# Side chains at the interface of a minibinder and a EutP/PduV protein

The target is a EutP/PduV family microcompartment system protein from Thermodesulfobacteriota.

Target sequence: MKKTMLIGETRAGKSSLIRALSGEEFHSHRAMAVEYFGDFINTPGEFLENSRYYHALITSSADCDTLIMVQDATRNTSLFPPLFAPIFNRPVVGVISKMDAPNANAERAELFLRNAGARTIVPTSAKDGTGIDVLRDMLD

Starting binder sequence: EEEQRAADDALEERLEREHNEAYRDYRRYLYEEGGPDPRERARLYDRYERAARAFFAHLRRRQAQQ

Predicted complex (target, then binder):
């Protein structure tokens, strides 16, 4: 499996996605810290929320084979600025999370991820399993 | 090399501020105001693009120096 780094807003569902992809219990134990779990690198949402922490994201991305940008389908905003993905020099997959939510808007979330520079976009729900097999196959 | 680090920090602060202002203005116009004027959308995006390229290139350069 590819070494995979996740970035996304706080509460976007990164930990839930790791649990769904790995099939193992994962709980983030440290705020404001990059965490390594098996083939996954989980980053704090705070590093995306404040551009002064972009250095930490760039540094950590050197340890991965692919990067996942997680966009919550229920959010009407995005913390991913346009043209952001190329900063990492890694293949990027856009993941739309929380597709099971009644107010999910896949088209809006897809636009946010495409503007950031993700070309491959996978709608998912860690709750009901939507898209998880597709995403896992991409990471093999 | 305290002097070089201080100069890099000062430049980074300026580039970060310019990026954040351009991004905020672009995001507000597009998502809060609906981006109705194509010329204004393009103007704000061009400003954002220049600021983002300068800031992101600076960050990559400093990272490569570590």
């Amino acid at each position: 499996m590819k070494k995979t780094m996740l970035i996304g807003e706080t509460r976007a569902g990164k930990s839930s996605l790791i649990r769904a992809l790995s099939g193992e219990e994962f709980h983030s134990h440290r705020a404001m810290a990059v965490e390594y779990f098996g083939d996954f690198i989980n980053t704090p949402g705070e590093f995306l929320e404040n551009s002064r922490y972009y250095h930490a994201l760039i540094t950590s991305s050197a340890d991965c084979d692919t990067l996942i940008m997680v966009q919550d389908a229920t959010r009407n905003t995005s913390l991913f600025p346009p043209l952001f993905a190329p900063i990492f020099n890694r293949p990027v997959v856009g993941v739309i999370s929380k597709m099971d939510a009644p107010n999910a808007n896949a088209e809006r979330a897809e636009l946010f991820l495409r503007n950031a520079g993700a070309r491959t976009i996978v709608p998912t729900s860690a709750k009901d399993g939507t898209g998880i097999d597709v995403l896992r196959d991409m990471l093999d | 090399e305290e002097e070089q680090r201080a100069a890099d920090d000062a430049l980074e602060e300026r580039l970060e501020r310019e990026h954040n202002e351009a991004y905020r203005d672009y995001r507000r116009y597009l998502y809060e105001e609906g981006g109705p004027d194509p010329r204004e959308r393009a103007r704000l995006y061009d400003r954002y693009e220049r600021a983002a390229r300068a800031f992101f290139a600076h960050l990559r350069r400093r990272q490569a120096q570590q």

None of these binders has been made or tested, and every structure and binding effect is a computed prediction.

## Along the binder's two helices

Step 1 puts Y23M/Y48F into the starting binder, which is then predicted to bind the target less tightly. On helix 1, a flexible methionine replaces the ring of Tyr23, while on helix 2, Tyr48 loses its hydroxyl. Neither sequence can be placed on the target with confidence, so there are no contacts to explain the difference. The starting sequence remains the working design.

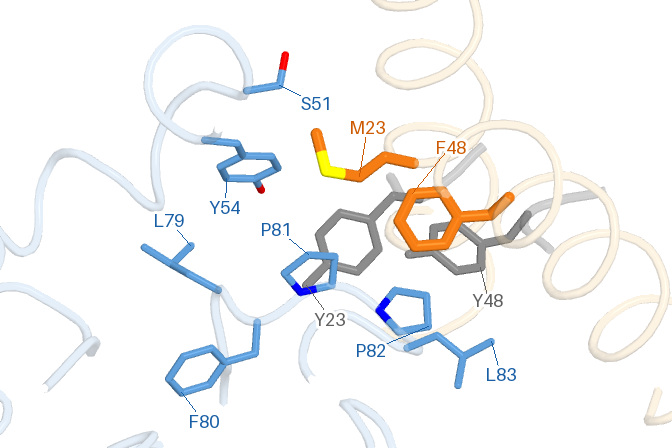
Y23M/Y48F is shown with old side chains in gray, new ones in orange and target residues, including Tyr54, Leu79 and Pro82, in blue. The close-ups each come from a single predicted structure, whose polar contacts are dashed; the text counts only contacts that most of the models share.

Step 2 is N20D/Y23K, and in terms of predicted binding it improves on the working design. The binder now takes a defined position. Its Asp20 hydrogen-bonds to target Ser51, while its Lys23 lies against target Leu79 and hydrogen-bonds to that residue's backbone. A carboxylate pairs well with a serine hydroxyl, and lysine offers a nonpolar stem tipped with a hydrogen-bond donor. Their contributions cannot be separated here, and both mutations are carried forward.

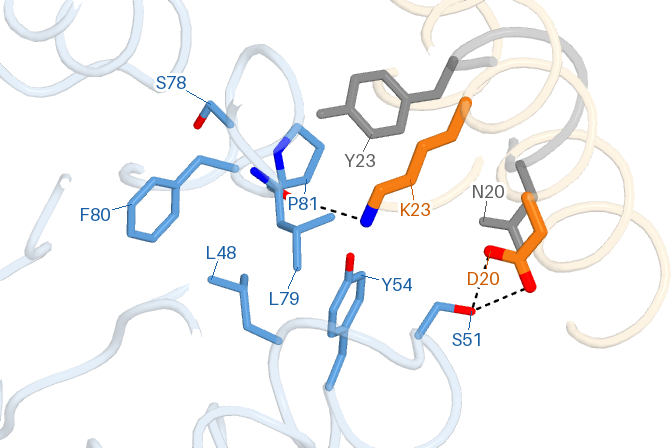
N20D/Y23K is shown with target residues including Ser51, Tyr54 and Leu79.

For R27W in step 3, the model gives greatly improved binding. Binder Arg27 touches target Leu79 and hydrogen-bonds to the Ser78 backbone. Tryptophan preserves that bond while resting against target Thr77, Ser78 and Phe112, so the gain probably comes from combining a donor with a broad, rigid ring. Elsewhere, binder Arg60 gains a hydrogen bond to the target's Ile87 backbone, and binder Lys23 loses its bond to Leu79. R27W joins the working design.

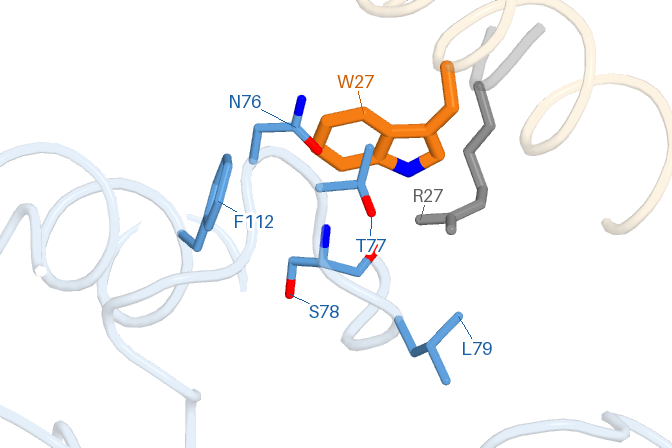
R27W is shown beside target Thr77, Ser78, Leu79 and Phe112.

Checked in silico, E12T/L59W in step 4 looks like a major downgrade. Binder Glu12, on helix 1, has no lasting contact with the target, whereas Leu59, on helix 2, sits against target Tyr54 and Ile58. The variant has no reliable placement. Tryptophan may be too bulky for the leucine's space, although threonine could also weaken helix 1. Neither mutation is kept.

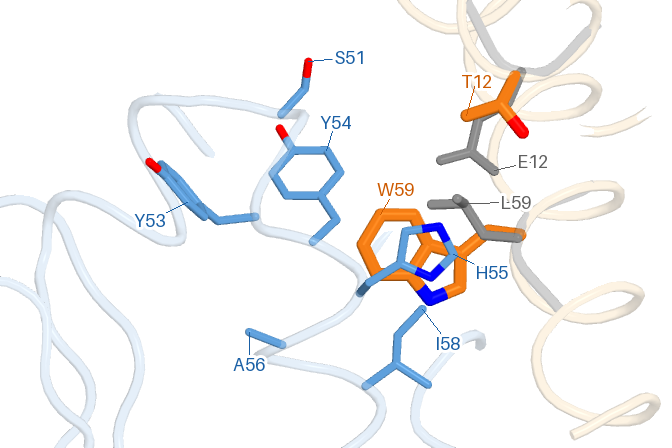
E12T/L59W is overlaid on the earlier design's pose, with target residues including Tyr54, His55 and Ile58.

## Around target Ser51 and Tyr54

With E16M in step 5, the modelled binder appears to hold the target more tightly. Binder Glu16, on helix 1, touches target Ser51 and Arg52, hydrogen-bonding to the former and to the backbone of the latter. Methionine gives up both bonds but still covers both residues, and binder Lys23 regains its bond to the target's Leu79 backbone. A plausible reason for the gain is that a neutral side chain sheds water more cheaply than a carboxylate. E16M is retained.

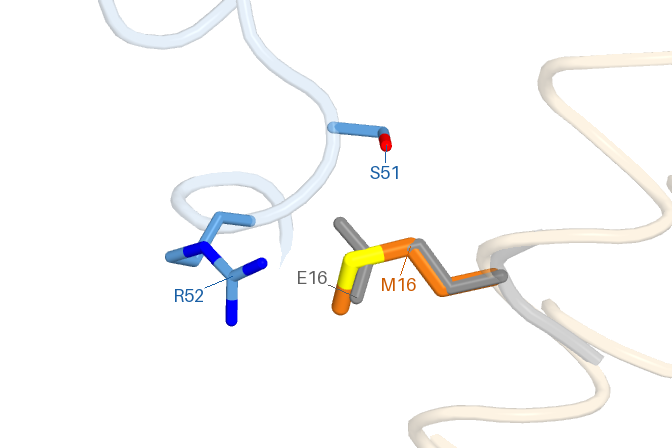
E16M is shown next to target Ser51 and Arg52.

Step 6, E49M/L59F, is a large setback in predicted binding relative to the working design. On binder helix 2, Met49 meets target Pro82 and Leu83 just as glutamate does. Phe59 keeps the leucine's contact with target Tyr54 but exchanges Ile58 for His55 and Ile87. Other contacts shift too: binder His19 moves from target Tyr54 to Pro81, binder Ala52 reaches target Pro82, and binder Trp27 loses its hydrogen bond. The larger ring may be nudging the whole binder, though its effect is not isolated. The pair is dropped.

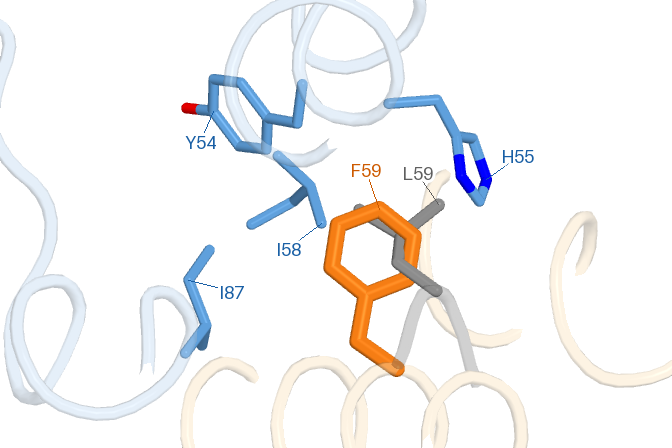
L59F is shown among target Tyr54, His55, Ile58 and Ile87.

## The target loop from Asn76 to Leu83 and its neighbors

For Y31H/Q63V in step 7, the model reports essentially unaltered binding. On binder helix 1, His31 reproduces the tyrosine's contacts with target Asn76 and Thr77, including the hydrogen bond to the Asn76 backbone. On helix 2, Val63 leans on target Ile58 as glutamine does. Each replacement seems able to do its predecessor's job, and the working design stays as it is.

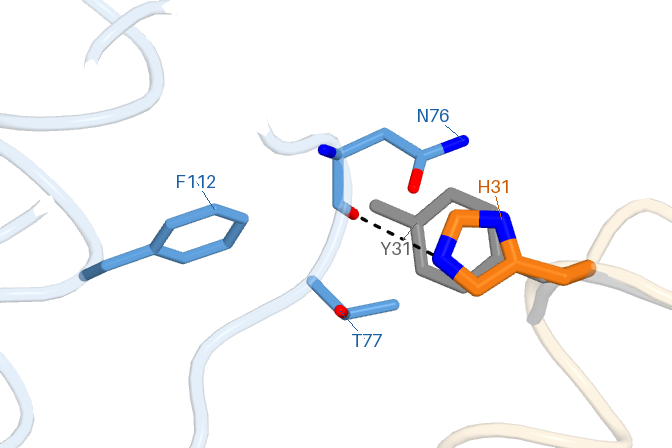
Y31H is shown with target Asn76, Thr77 and Phe112.

Evaluated computationally, D20G/F56M in step 8 looks like a downgrade. Glycine removes the binder's hydrogen bond to target Ser51 and is also a poor helix former. Binder Phe56, on helix 2, nestles among target Tyr54, Pro81, Leu83, Phe84 and Ile87, and methionine misses Pro81 and Leu83. Binder Ala52 picks up target Pro82, but binder His19 and Lys23 let go of target Tyr54 and Leu79, respectively. Either mutation could account for the decline, and both are discarded.

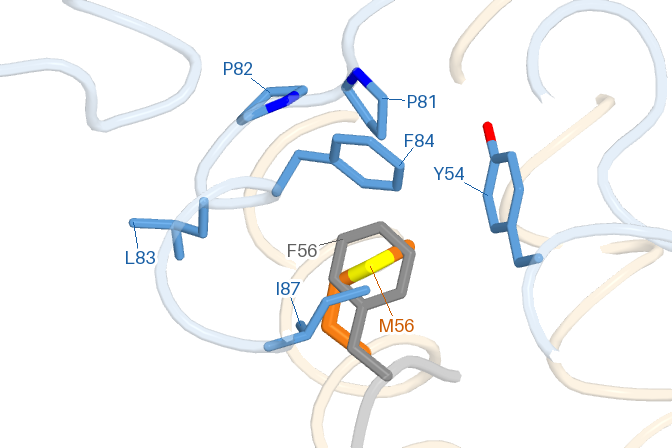
F56M is shown among target residues including Tyr54, Pro81, Leu83 and Phe84.

With K23R/Y31A in step 9, the binder is expected to bind about as tightly as the working design. Binder Arg23 maintains the hydrogen bond to the target's Leu79 backbone and adds one to Tyr54, though it lacks lysine's packing against Leu79. Binder Ala31 no longer reaches target Asn76 or Thr77. Either the ring at position 31 matters little or arginine makes up for its absence. The pair is not adopted.

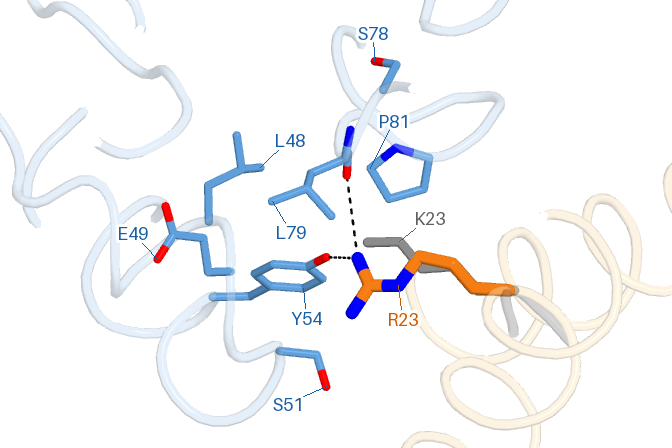
K23R is shown with target residues including Tyr54, Ser78 and Leu79.

Step 10, R60S, is neither a gain nor a loss in predicted binding. In the working design, Arg60 on helix 2 rests against target Ile87, whereas the short serine makes no persistent contact. This suggests that arginine contributes little overall beside that nonpolar residue. Arg60 stays in the working design.

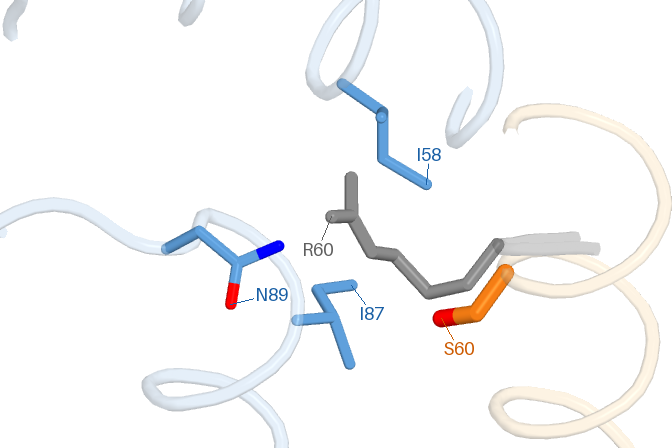
R60S is shown near target Ile58, Ile87 and Asn89.

For W27H in step 11, the model gives severely impaired binding. Binder Trp27 spans target Thr77, Ser78 and Phe112, but histidine only grazes Ser78 and makes no hydrogen bond to it. Binder Tyr31 also loses its bond to the target's Asn76 backbone. Histidine is aromatic and can donate a hydrogen bond, so tryptophan's size and reach seem to be what this site rewards. Trp27 stays.

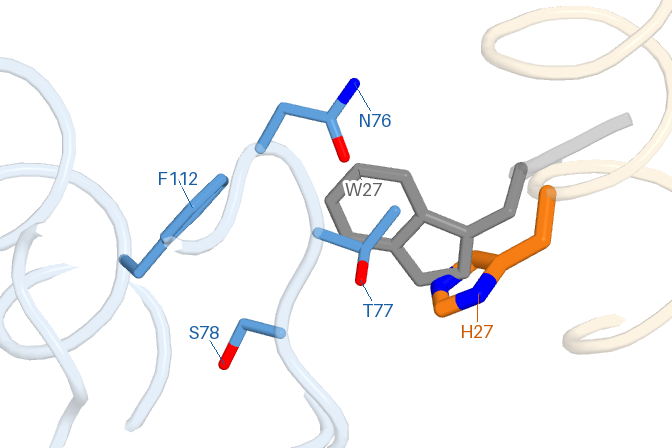
W27H is shown beside target Asn76, Thr77, Ser78 and Phe112.

In silico, K23M in step 12 looks like a steep downgrade. Methionine resembles lysine's stem but cannot donate a hydrogen bond, and it leaves target Leu79 for Pro81 and Pro82. Binder Trp27 loses its bond to target Ser78 and its contact with Phe112, while binder His19 parts from target Tyr54. New links from binder Tyr31 to target Phe112 and from binder Tyr48 to the target's Pro82 backbone do not compensate. A long, positively charged donor at position 23 probably helps align helix 1, and lysine is kept.

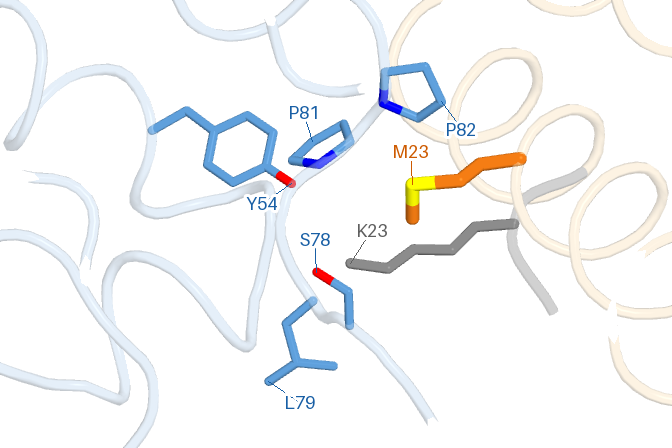
K23M is shown with target residues including Leu79, Pro81 and Pro82.

## Binder helix 2 and the target surface from Tyr54 to Ile87

With Y48N/R60N in step 13, the binder is predicted to bind far less tightly. In the working design, Tyr48 covers target Pro81 and Pro82, and Arg60 touches target Ile87. With asparagine at both positions, the binder's placement becomes uncertain. Aromatic rings stack well on proline, and position 60 tolerates serine, so losing Tyr48 is the likelier cause, although it is not changed alone. Neither mutation goes forward.

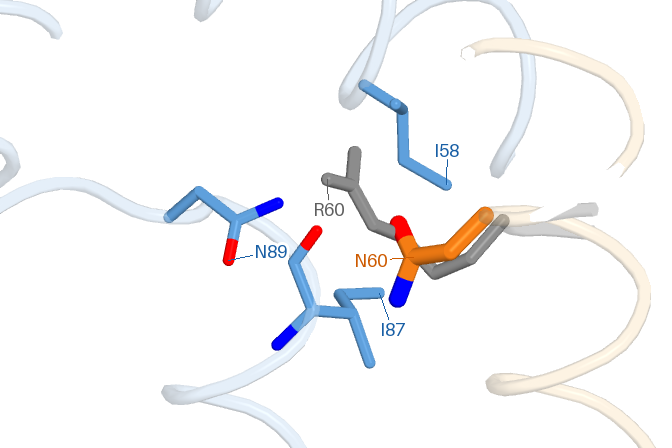
R60N is shown near target Ile58, Ile87 and Asn89.

Step 14, Y31F/F56Y, falls far behind the working design in computed binding. Binder Phe31 still touches target Asn76 and Thr77 but has no hydroxyl to bond with the Asn76 backbone. Binder Tyr56 keeps all of phenylalanine's partners while bringing a hydroxyl into largely nonpolar surroundings, and binder Arg53 loses contact with target Leu83. These modest contact changes do not readily explain so large a drop. The pair is set aside.

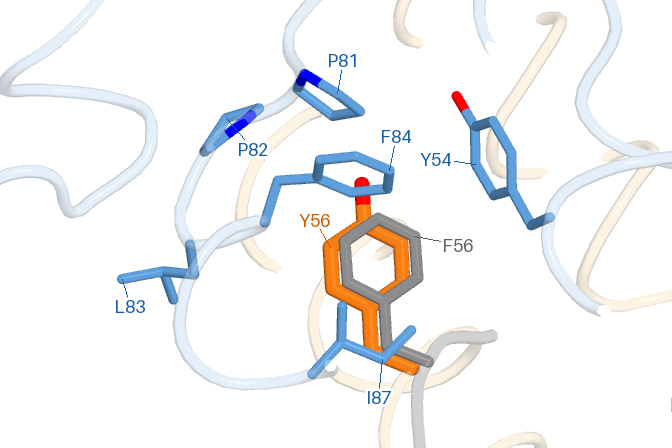
F56Y is shown among target residues including Tyr54, Leu83, Phe84 and Ile87.

For Y45I/F56V in step 15, the model returns much poorer binding. Both mutations remove rings from binder helix 2: Tyr45 lies on target Pro82, and Phe56 fills the hydrophobic patch around target Phe84. The variant cannot be positioned reliably. Its smaller, beta-branched side chains probably cover less of this surface, and valine is also a weak helix former. The working design keeps both rings.

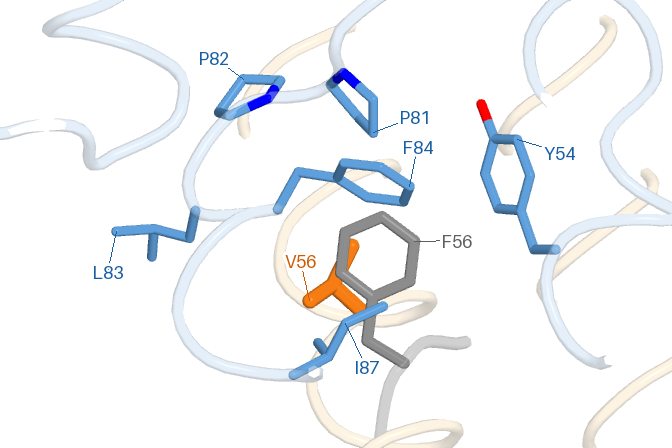
F56V is shown with target residues including Tyr54, Pro82, Phe84 and Ile87.

Checked by computation, E1S/R60L in step 16 looks like an upgrade. Binder position 1 makes no stable target contact as either glutamate or serine. Binder Leu60 retains arginine's contact with target Ile87 and also reaches Ile58, setting a nonpolar side chain between two others. That makes it the likelier source of the gain, though no variant separates the two mutations. Meanwhile, binder His19 gains contact with target Pro81, and binder Tyr31 loses its hydrogen bond to target Asn76. Both mutations enter the working design.

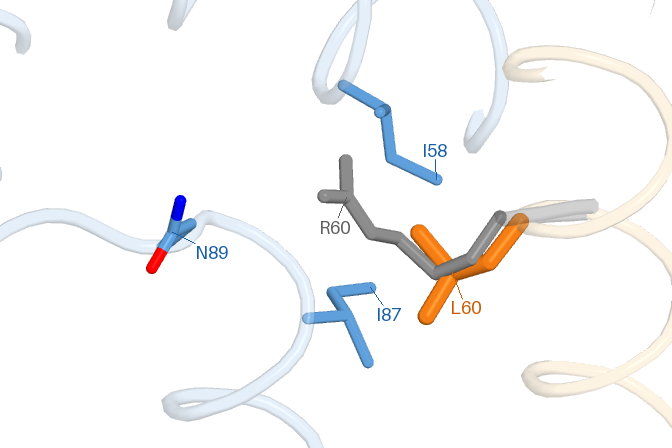
R60L is shown near target Ile58, Ile87 and Asn89.

With F56Y alone in step 17, the modelled binder appears to bind about as tightly as the updated working design. Binder Tyr56 stays against target Leu83, Phe84 and Ile87, and trades contacts with Tyr54 and Pro81 for a hydrogen bond to the Pro82 backbone. That bond may offset the lost packing. Because the working design has changed since step 14, this result does not pin the earlier drop on Y31F. Phe56 is retained.

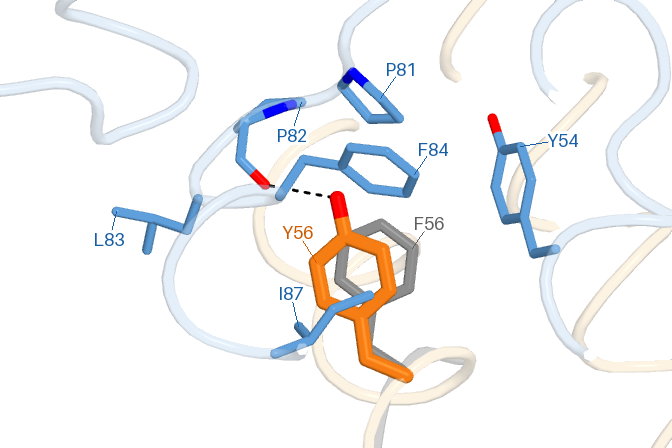
F56Y is shown among target residues including Pro82, Leu83, Phe84 and Ile87.

Step 18, F55R, is a large loss in predicted binding. Binder Phe55, on helix 2, lies against target Ser51 and Tyr54. Arginine still touches Ser51 and hydrogen-bonds to both its side chain and its backbone, but it abandons Tyr54, and binder Lys23 disengages from target Leu79. The new bonds apparently cannot repay the lost packing and the cost of bringing another charge into the interface. Phe55 stays.

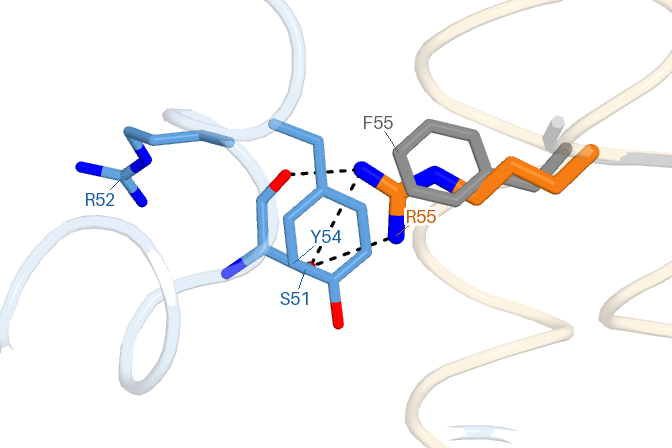
F55R is shown beside target Ser51, Arg52 and Tyr54.

For K23M/F55I in step 19, the model indicates greatly weakened binding. The binder gives up both the amine that bonds to target Leu79 and the ring that meets target Ser51 and Tyr54, and no dependable arrangement of the complex emerges. K23M is already costly by itself in step 12, so this result says little about isoleucine at position 55. The working design is unchanged.

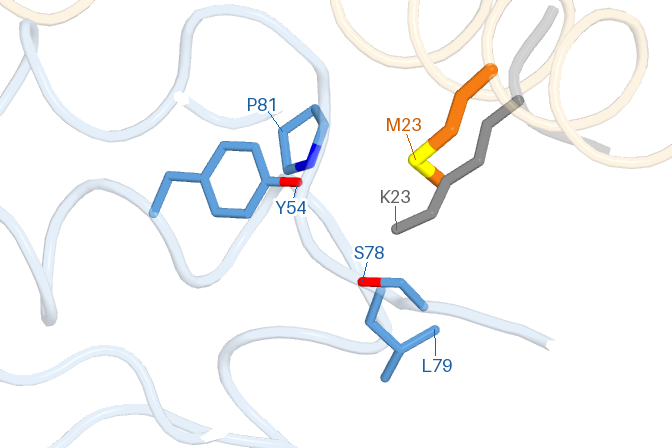
K23M is shown with target Tyr54, Ser78, Leu79 and Pro81.

## The interface as a whole

The best design of the series carries E1S/E16M/N20D/Y23K/R27W/R60L. Its interface is modelled with confidence, and its predicted binding is far better than that of the starting sequence.

Final binder sequence: SEEQRAADDALEERLMREHDEAKRDYWRYLYEEGGPDPRERARLYDRYERAARAFFAHLLRRQAQQ

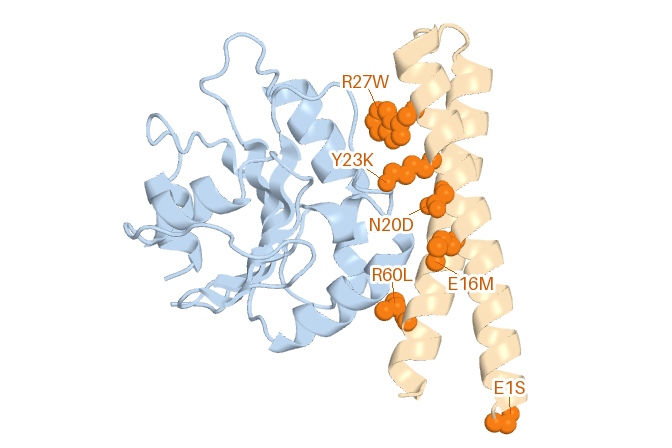
The final complex is shown with the target in pale blue, the binder in pale orange and the side chains that differ from the start as orange spheres.

On binder helix 1, the predictions favor long or large side chains that hydrogen-bond to the backbone of the target's loop. The clearest cases are tryptophan at position 27, which bonds to target Ser78 while covering Thr77 and Phe112, and lysine, or possibly arginine, at position 23, which bonds to target Leu79. Near target Ser51, they favor methionine over glutamate at position 16. Aspartate at position 20 also seems suitable, though the evidence comes only from paired mutations.

On binder helix 2, they favor hydrophobic side chains of matching size: phenylalanine at 55 against target Tyr54, an aromatic ring at 56 in the patch around target Phe84, and leucines at 59 and 60 against target Ile58. Paired mutations also argue for keeping the tyrosines at 45 and 48 over the target's prolines. Binder positions 31 and 63 look more tolerant, although Y31F is part of one pair that fares very poorly.

The predictions disfavor shrinking the binder's ring at 27, removing the donor at 23, placing arginine at 55 and, less certainly, putting a bulky aromatic at 59. Extra hydrogen bonds alone do not ensure better predicted binding to this target, and they seem most useful when the packing around them is preserved.